The target is a haloacid dehalogenase from an Altiarchaeales archaeon.

Target sequence: MNAEVIDKKEFRAIKKDLDDHSEKKIMLNNKSRQLVRLSKQLIYATNRGQPDEAAKHLKEIKKRRGELDKIASTPKLRYWGPYQIAVQEYVEALAFHQIITKDVLPKRKPLKAESDTYVMGLSDLTGELVRKAVDHMIGEKYEDALKLREVVADIYSNILGLDLDGGEARRKTDQIKWNLNKLDDLIFEAKIRDKI

Starting nanobody, numbered sequentially along the chain: QVQLVESGGGLVQAGGSLRLSCAASGRTIRYYNMAWFRQAPGKEREFVAAVLYNGRTNYADSVKGRFTISRDNAKNTVFLQMNSLKPEDTAVYYCAAATVDPRSYGPEEYDYWGQGTQVTVSS

Predicted starting complex, target first:
């Protein structure tokens, strides 16, 4: 057997690289799941009108996002599914909070999101906006519901203009259309009853 | 904020019928998509039927033709008429409500849940 054909230093370096990558994937998976949970907590607090709780969650998710990004230091790690899902939820949560509290849709670059992740996050955001709009309709806050309906319609219109590929993107846009139709049905009913 | 309470479960012979009711309180159901799910021991909770806010219905293939979901917004109640019952229909049946239209028939899409009612179909 000729051990000189195989350079053991080369394979020790290869092993180190593989082990480092594996460790980062484990850490990334754990931190990504944590960010998803915190993002959902921010959405919940924002939806329930709990500003002190929402402010606490907002600070925490920004801190955890910074930690996550340090682990996702290479494109290979940043394209890994658990990381992208976590950023998508982060985009949804921050955008929901800013729309509800400030009437502003945050831009992609300050959120440090790739274009496709940002768009998918905005697609999920429309579900939360529709839920909030229905809550407003139930509470007879029709002006607030109409404002949210227009935000959802604007997001939908711009997403349609992006010519996205993939079955997931198409499924999300179909759901947005369905929920807009629901809001329109509820608005029409309210107009018939002279509530609007 | 909407509370859901199921009733009408029990023991029935195979081939028989039962009618489940889901009484809602706290808010009117007319804004919600309503559904029935079921869970047998050791299995995941599975979709049975939905009736949307606009009256449109959807059924799991396993119950289509045998079960009928309906809603009565005036009584704030949802019903599940179960005919031609089979032993495999044995489960705890749950009423659920969703504010947004679900993307799938998965339970994660539903916001409010009842405590469940047992249906047992003997052979």
């Amino acid at each position: 057997m000729n051990a000189e054909v195989i350079d053991k230093k080369e394979f020790r370096a290869i092993k180190k690289d593989l082990d480092d990558h594996s460790e980062k994937k484990i850490m990334l998976n754990n931190k990504s799941r944590q960010l998803v949970r915190l993002s959902k907590q921010l959405i919940y607090a924002t939806n329930r009108g709990q500003p002190d709780e929402a402010a606490k969650h907002l600070k925490e998710i920004k801190k955890r996002r910074g930690e996550l990004d340090k682990i996702a230091s290479t494109p290979k790690l940043r394209y890994w599914g658990p990381y992208q899902i976590a950023v998508q939820e982060y985009v949804e949560a921050l955008a929901f909070h800013q729309i509800i509290t400030k009437d502003v849709l945050p831009k992609r670059k300050p959120l440090k999101a790739e274009s496709d992740t940002y768009v998918m996050g905005l697609s999920d955001l429309t579900g939360e906006l529709v839920r909030k709009a229905v809550d407003h309709m139930i509470g007879e806050k029709y002006e607030d519901a109409l404002k949210l309906r227009e935000v959802v319609a604007d997001i939908y219109s711009n997403i349609l203009g992006l010519d996205l590929d993939g079955g997931e993107a198409r499924r999300k846009t179909d759901q947005i259309k369905w929920n807009l139709n629901k809001l329109d049905d509820l608005i029409f009913e309210a107009k018939i009853r002279d509530k609007i | 904020q909407v509370q859901l309470v199921e009733s009408g479960g029990g023991l029935v012979q195979a081939g028989g019928s039962l009618r489940l009711s889901c009484a809602a309180s706290g808010r009117t159901i007319r804004y919600y998509n309503m559904a029935w799910f079921r869970q047998a021991p050791g299995k995941e909770r599975e979709f049975v039927a939905a009736v949307l806010y606009n009256g449109r219905t959807n059924y799991a293939d396993s119950v289509k033709g045998r079960f009928t979901i309906s809603r009565d917004n005036a009584k704030n109640t949802v019903f599940l008429q179960m005919n031609s019952l089979k032993p495999e229909d044995t489960a705890v049946y749950y009423c659920a409500a969703a504010t947004v239209d679900p993307r799938s028939y998965g339970p994660e899409e539903y916001d409010y849940w009842g405590q469940g009612t047992q249906v047992t179909v003997s052979s």

All structures and changes in binding described here were computed by a model that scores predicted interfaces, and none was measured.

## Phenylalanine at 53

The first mutant carried phenylalanine in place of the nanobody's Tyr53, in CDR2, and it was far inferior to the starting design by the score. The tyrosine had rested against the target's Lys182 and Asp185 and formed a hydrogen bond with Asp185. The mutant could not be placed reliably on the target. Phenylalanine keeps the ring and lacks only the hydroxyl, which suggests that this polar group mattered.

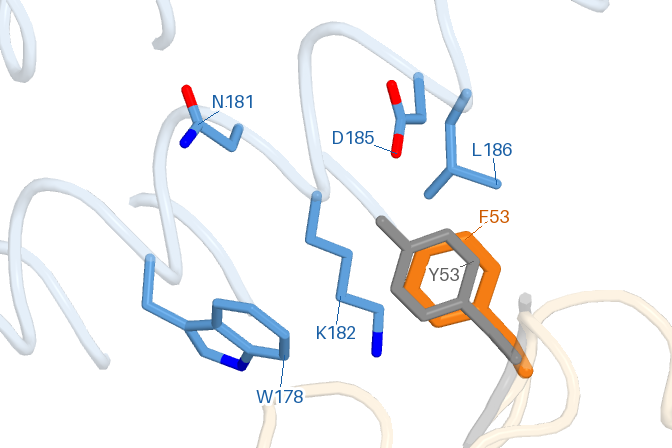
Phenylalanine in place of Tyr53 near the target's Lys182 and Asp185, with the old side chain gray, the new one orange and target residues blue. Only one of the repeated predictions is pictured each time, with dashes for its possible hydrogen bonds; only those that persist from model to model count as bonds in the text.

## Tryptophan at 53

With tryptophan in place of Tyr53, the nanobody underperformed badly in silico, and its binding mode was uncertain. Tryptophan can donate a hydrogen bond, but from a different point on a bulkier ring, so it may have been unable to serve the target's Asp185 as tyrosine did. The starting design remained the current lead.

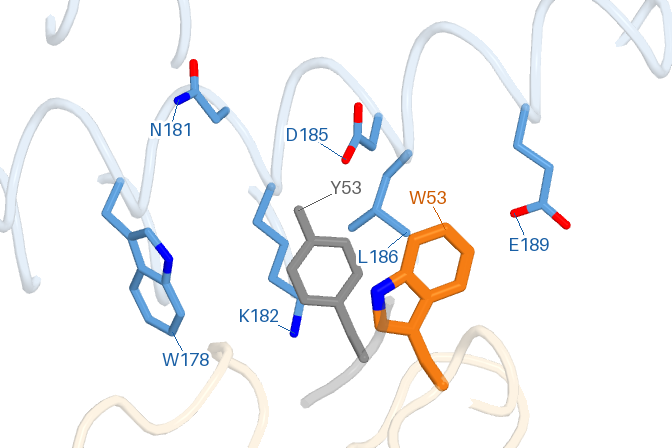
Tryptophan in place of Tyr53, with the target's Trp178, Lys182 and Asp185.

## Asparagine at 52, arginine at 53

Asparagine in place of Leu52 and arginine in place of Tyr53 gave a mutant far inferior to the current lead by the score. Leu52 had made no consistent contact with the target. Arginine might in principle pair with the target's Asp185, but it also brings a positive charge toward Lys182 and gives up the aromatic ring. No dependable pose emerged to test either idea.

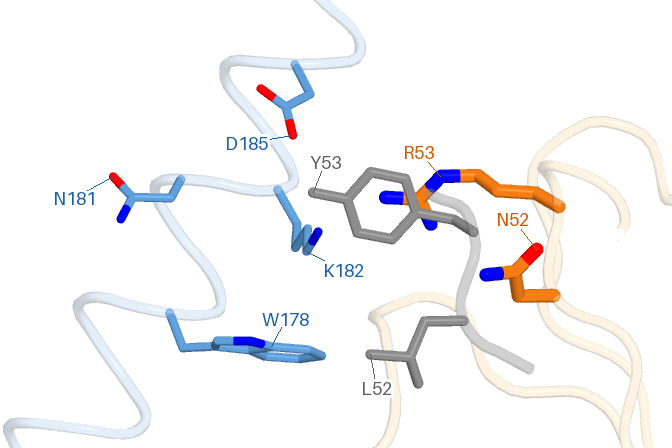
Asparagine in place of Leu52 and arginine in place of Tyr53, near the target's Lys182 and Asp185.

## Phenylalanine at 31, arginine at 53

This mutant combined phenylalanine in place of Tyr31, in CDR1, with arginine in place of Tyr53. It underperformed heavily in silico. Tyr31 had lain against a hydrophobic patch of the target, made of Val134, Ile138 and Leu186, while its backbone hydrogen-bonded to Lys182. The mutant's pose was unresolved, and since Tyr53 was also gone, the result said little about position 31.

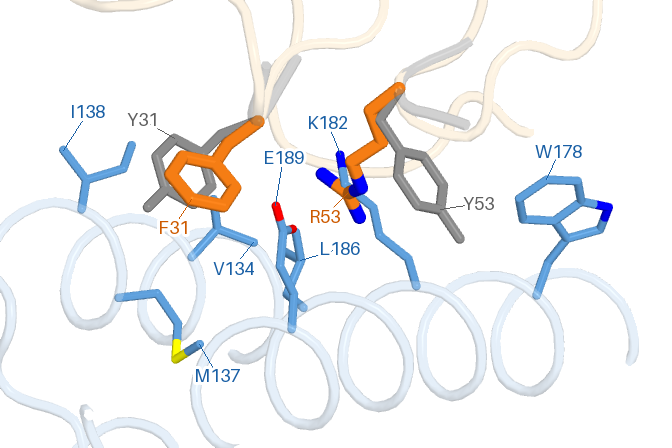
Phenylalanine in place of Tyr31 and arginine in place of Tyr53, laid onto the earlier pose beside the target's Val134, Ile138, Lys182 and Leu186.

## Isoleucine at 52, phenylalanine at 53

Isoleucine in place of Leu52 accompanied phenylalanine in place of Tyr53, and by the score the pair was greatly inferior. Again the model settled on no clear complex. Exchanging the neighboring leucine for its isomer evidently did not make up for removing the hydroxyl that could bond to the target's Asp185.

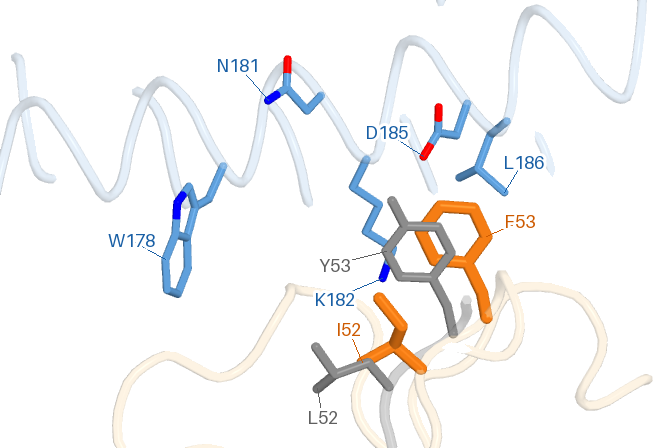
Isoleucine in place of Leu52 and phenylalanine in place of Tyr53, with the target's Lys182 and Asp185.

## Positions 32, 52 and 54

Three mutations came together: phenylalanine in place of Tyr32, isoleucine in place of Leu52 and tryptophan in place of Asn54. In silico, the mutant underperformed by a wide margin. Tyr32 had only grazed the target's Ile138 and Lys182, and the other two had no lasting contacts, so the old interface did not explain the loss. The loops may have changed shape around Tyr53, but the prediction was too uncertain to tell.

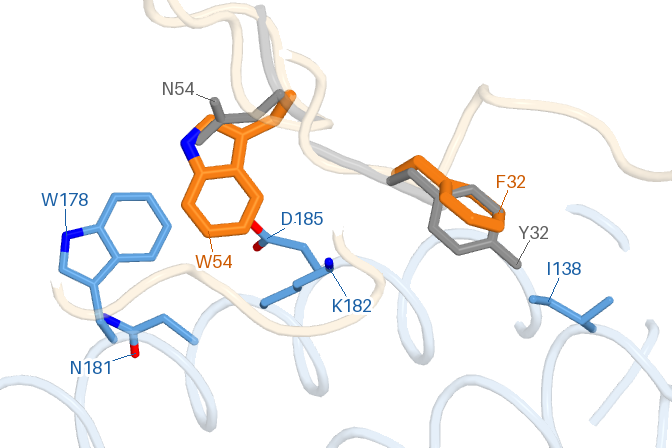
Phenylalanine in place of Tyr32 and tryptophan in place of Asn54, overlaid on the earlier pose near the target's Ile138, Trp178 and Lys182.

## Asparagine at 103

Asparagine in place of Arg103, in CDR3, was inferior by the score. The arginine had sat close to the like charge of the target's Lys172, but it had also leaned on Gln175 and hydrogen-bonded to it. The mutant had no trustworthy pose. Asparagine removes the charge, yet it may have been too short to preserve the contact with Gln175.

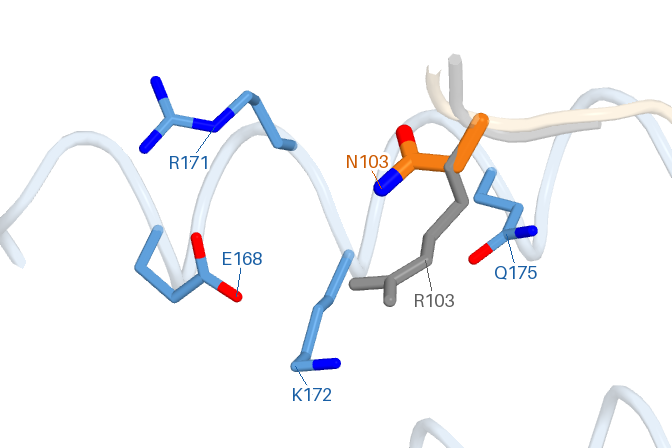
Asparagine in place of Arg103, beside the target's Arg171, Lys172 and Gln175.

## Phenylalanine at 100, aspartate at 103

A mutant with phenylalanine in place of Val100 and aspartate in place of Arg103 underperformed severely in silico. Val100 had nestled among the target's Gly127, Val130, Arg131 and Asn179, where a large ring might not fit. Aspartate would complement the target's Lys172 in charge but has little reach. With no firm placement, neither mutation could be singled out.

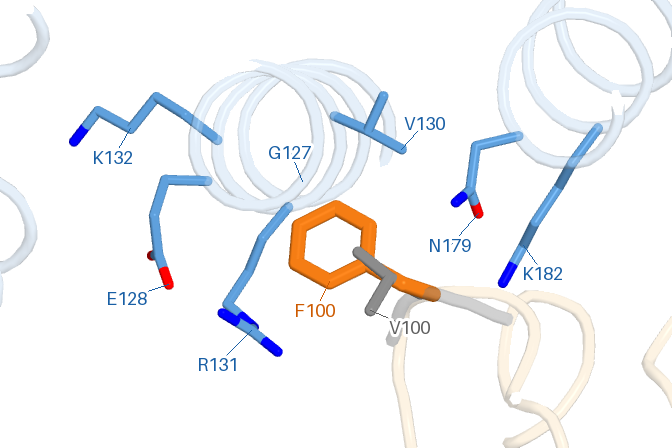
Phenylalanine in place of Val100, set onto the earlier pose among the target's Gly127, Val130, Arg131 and Asn179.

## Phenylalanine at 99, glycine at 103

Phenylalanine in place of Thr99 and glycine in place of Arg103 left the nanobody inferior by the score. Thr99 had touched the target's Arg131 and Val134, with a backbone hydrogen bond to Lys182. The new contacts could not be determined. A rigid ring may have fitted poorly at 99, while glycine left no side chain to meet the target's Gln175 and could have loosened CDR3.

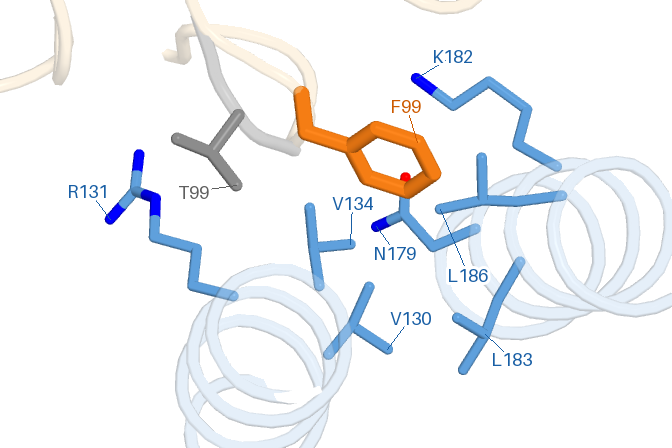
Phenylalanine in place of Thr99, with the target's Arg131, Val134 and Lys182.

## Valine at 52, arginine at 53

Next came valine in place of Leu52 with arginine in place of Tyr53, which underperformed sharply in silico. This mutant, too, lacked a well-defined pose. Arginine at 53 had now fared alike with three different partner mutations, pointing to the loss of tyrosine as the shared cause. The starting design was still the current lead.

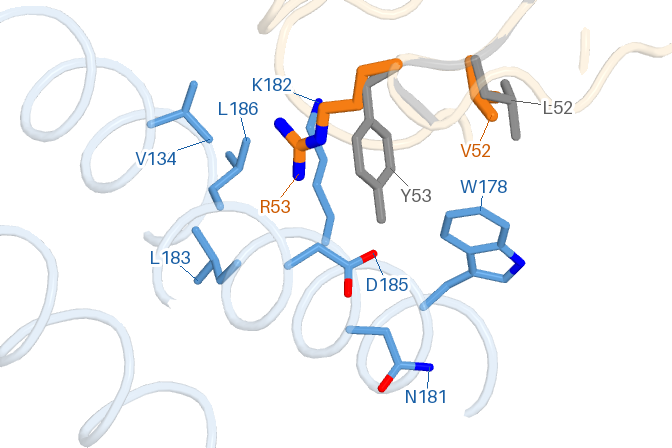
Valine in place of Leu52 and arginine in place of Tyr53, superposed on the earlier pose near the target's Trp178, Lys182 and Asp185.

## Phenylalanine at 31, aspartate at 109

Phenylalanine in place of Tyr31, together with aspartate in place of Glu109 in CDR3, outperformed the current lead in silico. Phe31 kept the contacts with the target's Ile138 and Leu186 and the backbone bond to Lys182, though it lost Val134. Neither residue at 109 engaged the target consistently. A hydrophobic patch plausibly prefers a ring with no hydroxyl to bury, but the two mutations were not tested separately. Both were carried forward in the new current lead.

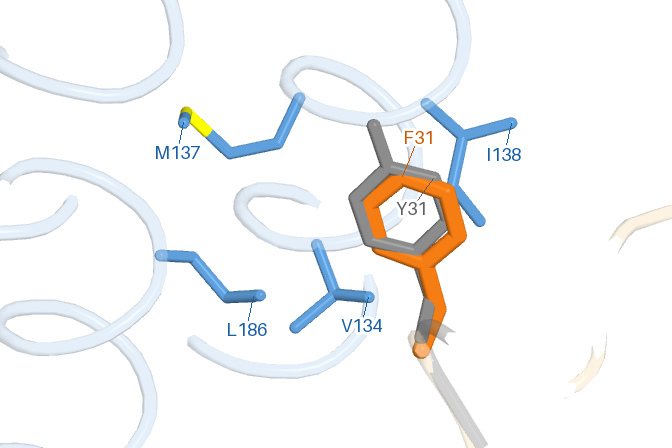
Phenylalanine in place of Tyr31, by the target's Val134, Met137, Ile138 and Leu186.

## Positions 30, 31 and 99

This mutant had serine in place of Arg30, tyrosine in place of Phe31 and valine in place of Thr99. By the score it was far inferior to the current lead. Arg30, in CDR1, had formed a salt bridge with the target's Glu189, despite lying near Arg193. Serine cannot supply that charge pairing, and tyrosine returned a hydroxyl to the hydrophobic patch. Either could have contributed, though the modelled complex was too doubtful to show how.

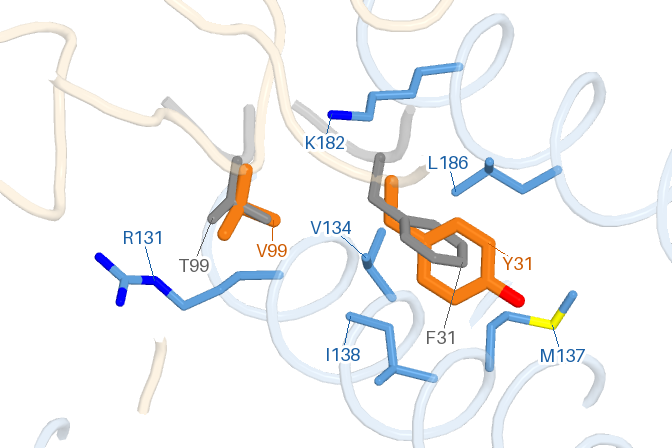
Tyrosine in place of Phe31 and valine in place of Thr99, with the target's Arg131, Val134, Ile138 and Leu186.

## Positions 31, 99 and 101

Tyrosine in place of Phe31 and valine in place of Thr99 were joined by proline in place of Asp101. The mutant underperformed drastically in silico. Asp101, in CDR3, had made backbone hydrogen bonds to the target's Gln175 and Asn179, and had both lain against and hydrogen-bonded to Trp178. Proline has no backbone NH and restricts loop shape, so it may have disrupted this network. No reliable pose was found.

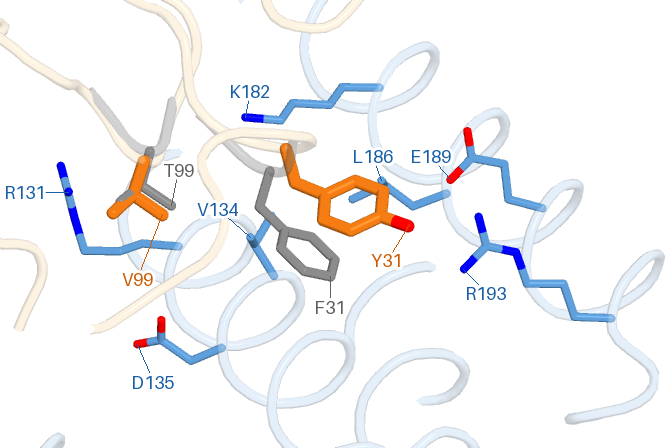
Tyrosine in place of Phe31 and valine in place of Thr99, mapped onto the earlier pose near the target's Arg131, Val134, Lys182 and Leu186.

## Positions 101, 103 and 111

With tyrosine in place of Asp101, lysine in place of Arg103 and asparagine in place of Asp111, all in CDR3, the mutant was inferior by the score. Tyr101 still met the target's Trp178 and kept the backbone bond to Asn179, but lost the hydrogen bonds to Gln175 and Trp178. Lys103 stayed against Gln175 and near the positive Lys172, without the salt bridge to the target's Asp124 that Arg103 made in the current lead.

Neutral Asn111 only brushed the target's Arg131, where Asp111 had formed a salt bridge. The nanobody's Phe31 gained contact with Val134, but the polar losses together probably outweighed it.

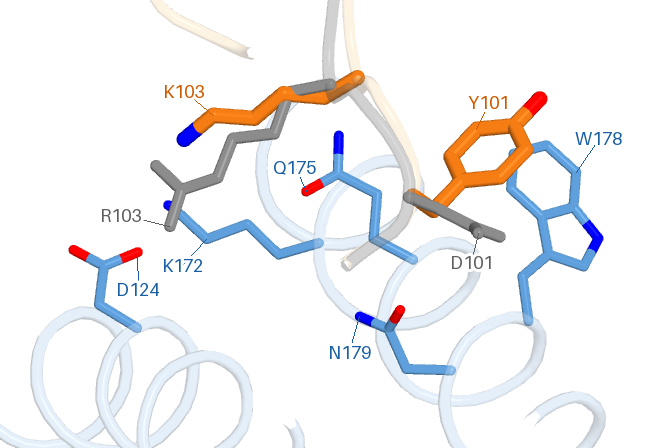
Tyrosine in place of Asp101 and lysine in place of Arg103, with the target's Asp124, Lys172, Gln175, Trp178 and Asn179.

## Tyrosine at 31, valine at 99

Tyrosine in place of Phe31 and valine in place of Thr99, with no third mutation, underperformed in silico. Val99 kept all of threonine's contacts, and Tyr31 added the target's Val134 and Met137 to those of phenylalanine. The contacts therefore did not explain the decline, though burying the tyrosine hydroxyl may have carried a cost.

This pair had fared much worse when combined with Ser30 or Pro101, which implied that each of those mutations did harm of its own.

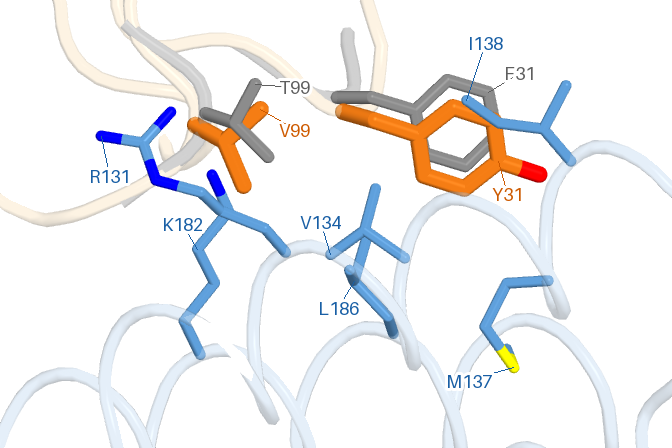
Tyrosine in place of Phe31 and valine in place of Thr99, near the target's Arg131, Val134, Met137 and Ile138.

## Arginine at 99

Arginine in place of Thr99 was far superior by the score. Arg99 preserved the contacts with the target's Arg131 and Val134 and the backbone bond to Lys182, and added a salt bridge with Asp135. The neighboring Val100 also picked up contact with the target's Gly127.

The new charge lay close to Arg131, but the pairing with Asp135 apparently more than compensated. Arginine can lay its aliphatic stem along a surface and reach an acid with its tip, which threonine, valine and phenylalanine cannot do. This mutant became the current lead.

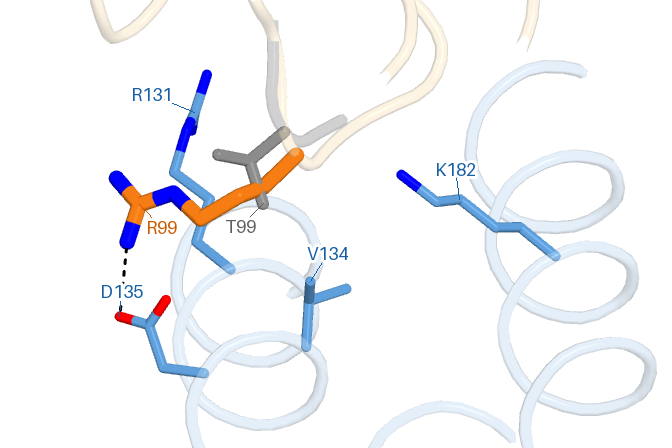
Arginine in place of Thr99, with the target's Arg131, Val134, Asp135 and Lys182.

## Positions 31, 32 and 103

Methionine in place of Phe31, leucine in place of Tyr32 and leucine in place of Arg103 together outperformed the current lead in silico. Met31 matched the contacts Phe31 had in that lead, covering the target's Met137, Ile138 and Leu186 and bonding to Lys182 through its backbone. Tyr32 had rested on Ile138, whereas Leu32 only skimmed Val134, Ile138 and Lys182.

Leu103 kept the contact with the target's Gln175 and exchanged Trp178 for Arg171. An uncharged side chain of moderate size may suit this basic stretch, and flexible methionine may adapt well to the hydrophobic patch. The gain could not be assigned to any one mutation, and all three were kept.

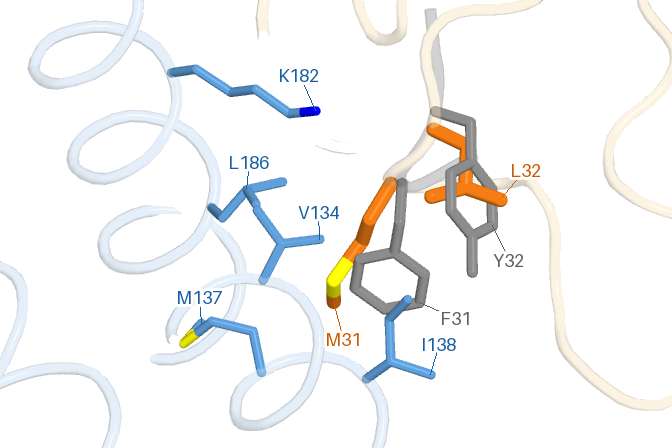
Methionine in place of Phe31 and leucine in place of Tyr32, beside the target's Val134, Met137, Ile138 and Leu186.

## The resulting design

That last mutant was the best overall, far superior to the starting nanobody by the score and with a confidently predicted interface. It differed from the start in carrying Met31, Leu32, Arg99, Leu103 and Asp109.

Its sequence: QVQLVESGGGLVQAGGSLRLSCAASGRTIRMLNMAWFRQAPGKEREFVAAVLYNGRTNYADSVKGRFTISRDNAKNTVFLQMNSLKPEDTAVYYCAAARVDPLSYGPEDYDYWGQGTQVTVSS

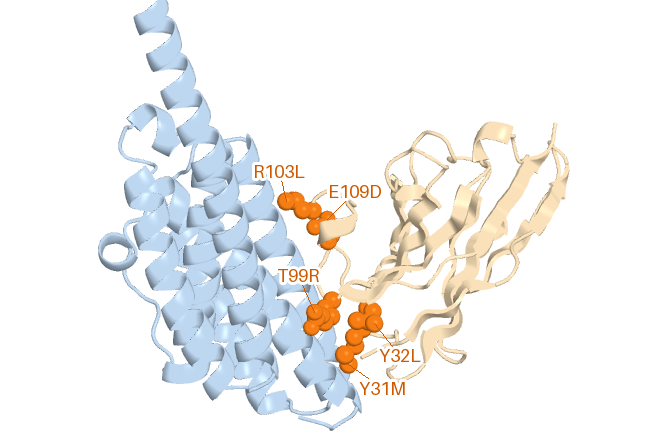
The whole final complex, with the target pale blue, the nanobody pale orange and the side chains that differ from the start as orange spheres.

## What the target wants

On this helical site, the predictions favored hydrophobic packing supported by well-placed charges. The clearest gain came from the nanobody's Arg99, long enough to lie along the target's Val134 and pair with Asp135. Other salt bridges joined the nanobody's Arg27, Arg30 and Asp111 to the target's Asp135, Glu189 and Arg131, respectively.

The nanobody's position 31 appeared to want a nonpolar side chain, methionine or phenylalanine, against the target's Met137, Ile138 and Leu186. Position 53 favored tyrosine over every alternative tried, probably for both its ring and its hydrogen bond to the target's Asp185. In CDR3, compact Val100 fitted beside the target's Gly127 and Val130, Asp101 bonded through its backbone to Gln175 and Asn179, and Leu103 lay against Arg171 and Gln175.

The predictions argued against replacing Tyr53, putting proline at 101 or giving up the charge of Arg30. Very short side chains at 103, aromatic rings at 99 or 100 and a neutral residue at 111 also appeared only in inferior designs, although most of these were tested alongside other mutations.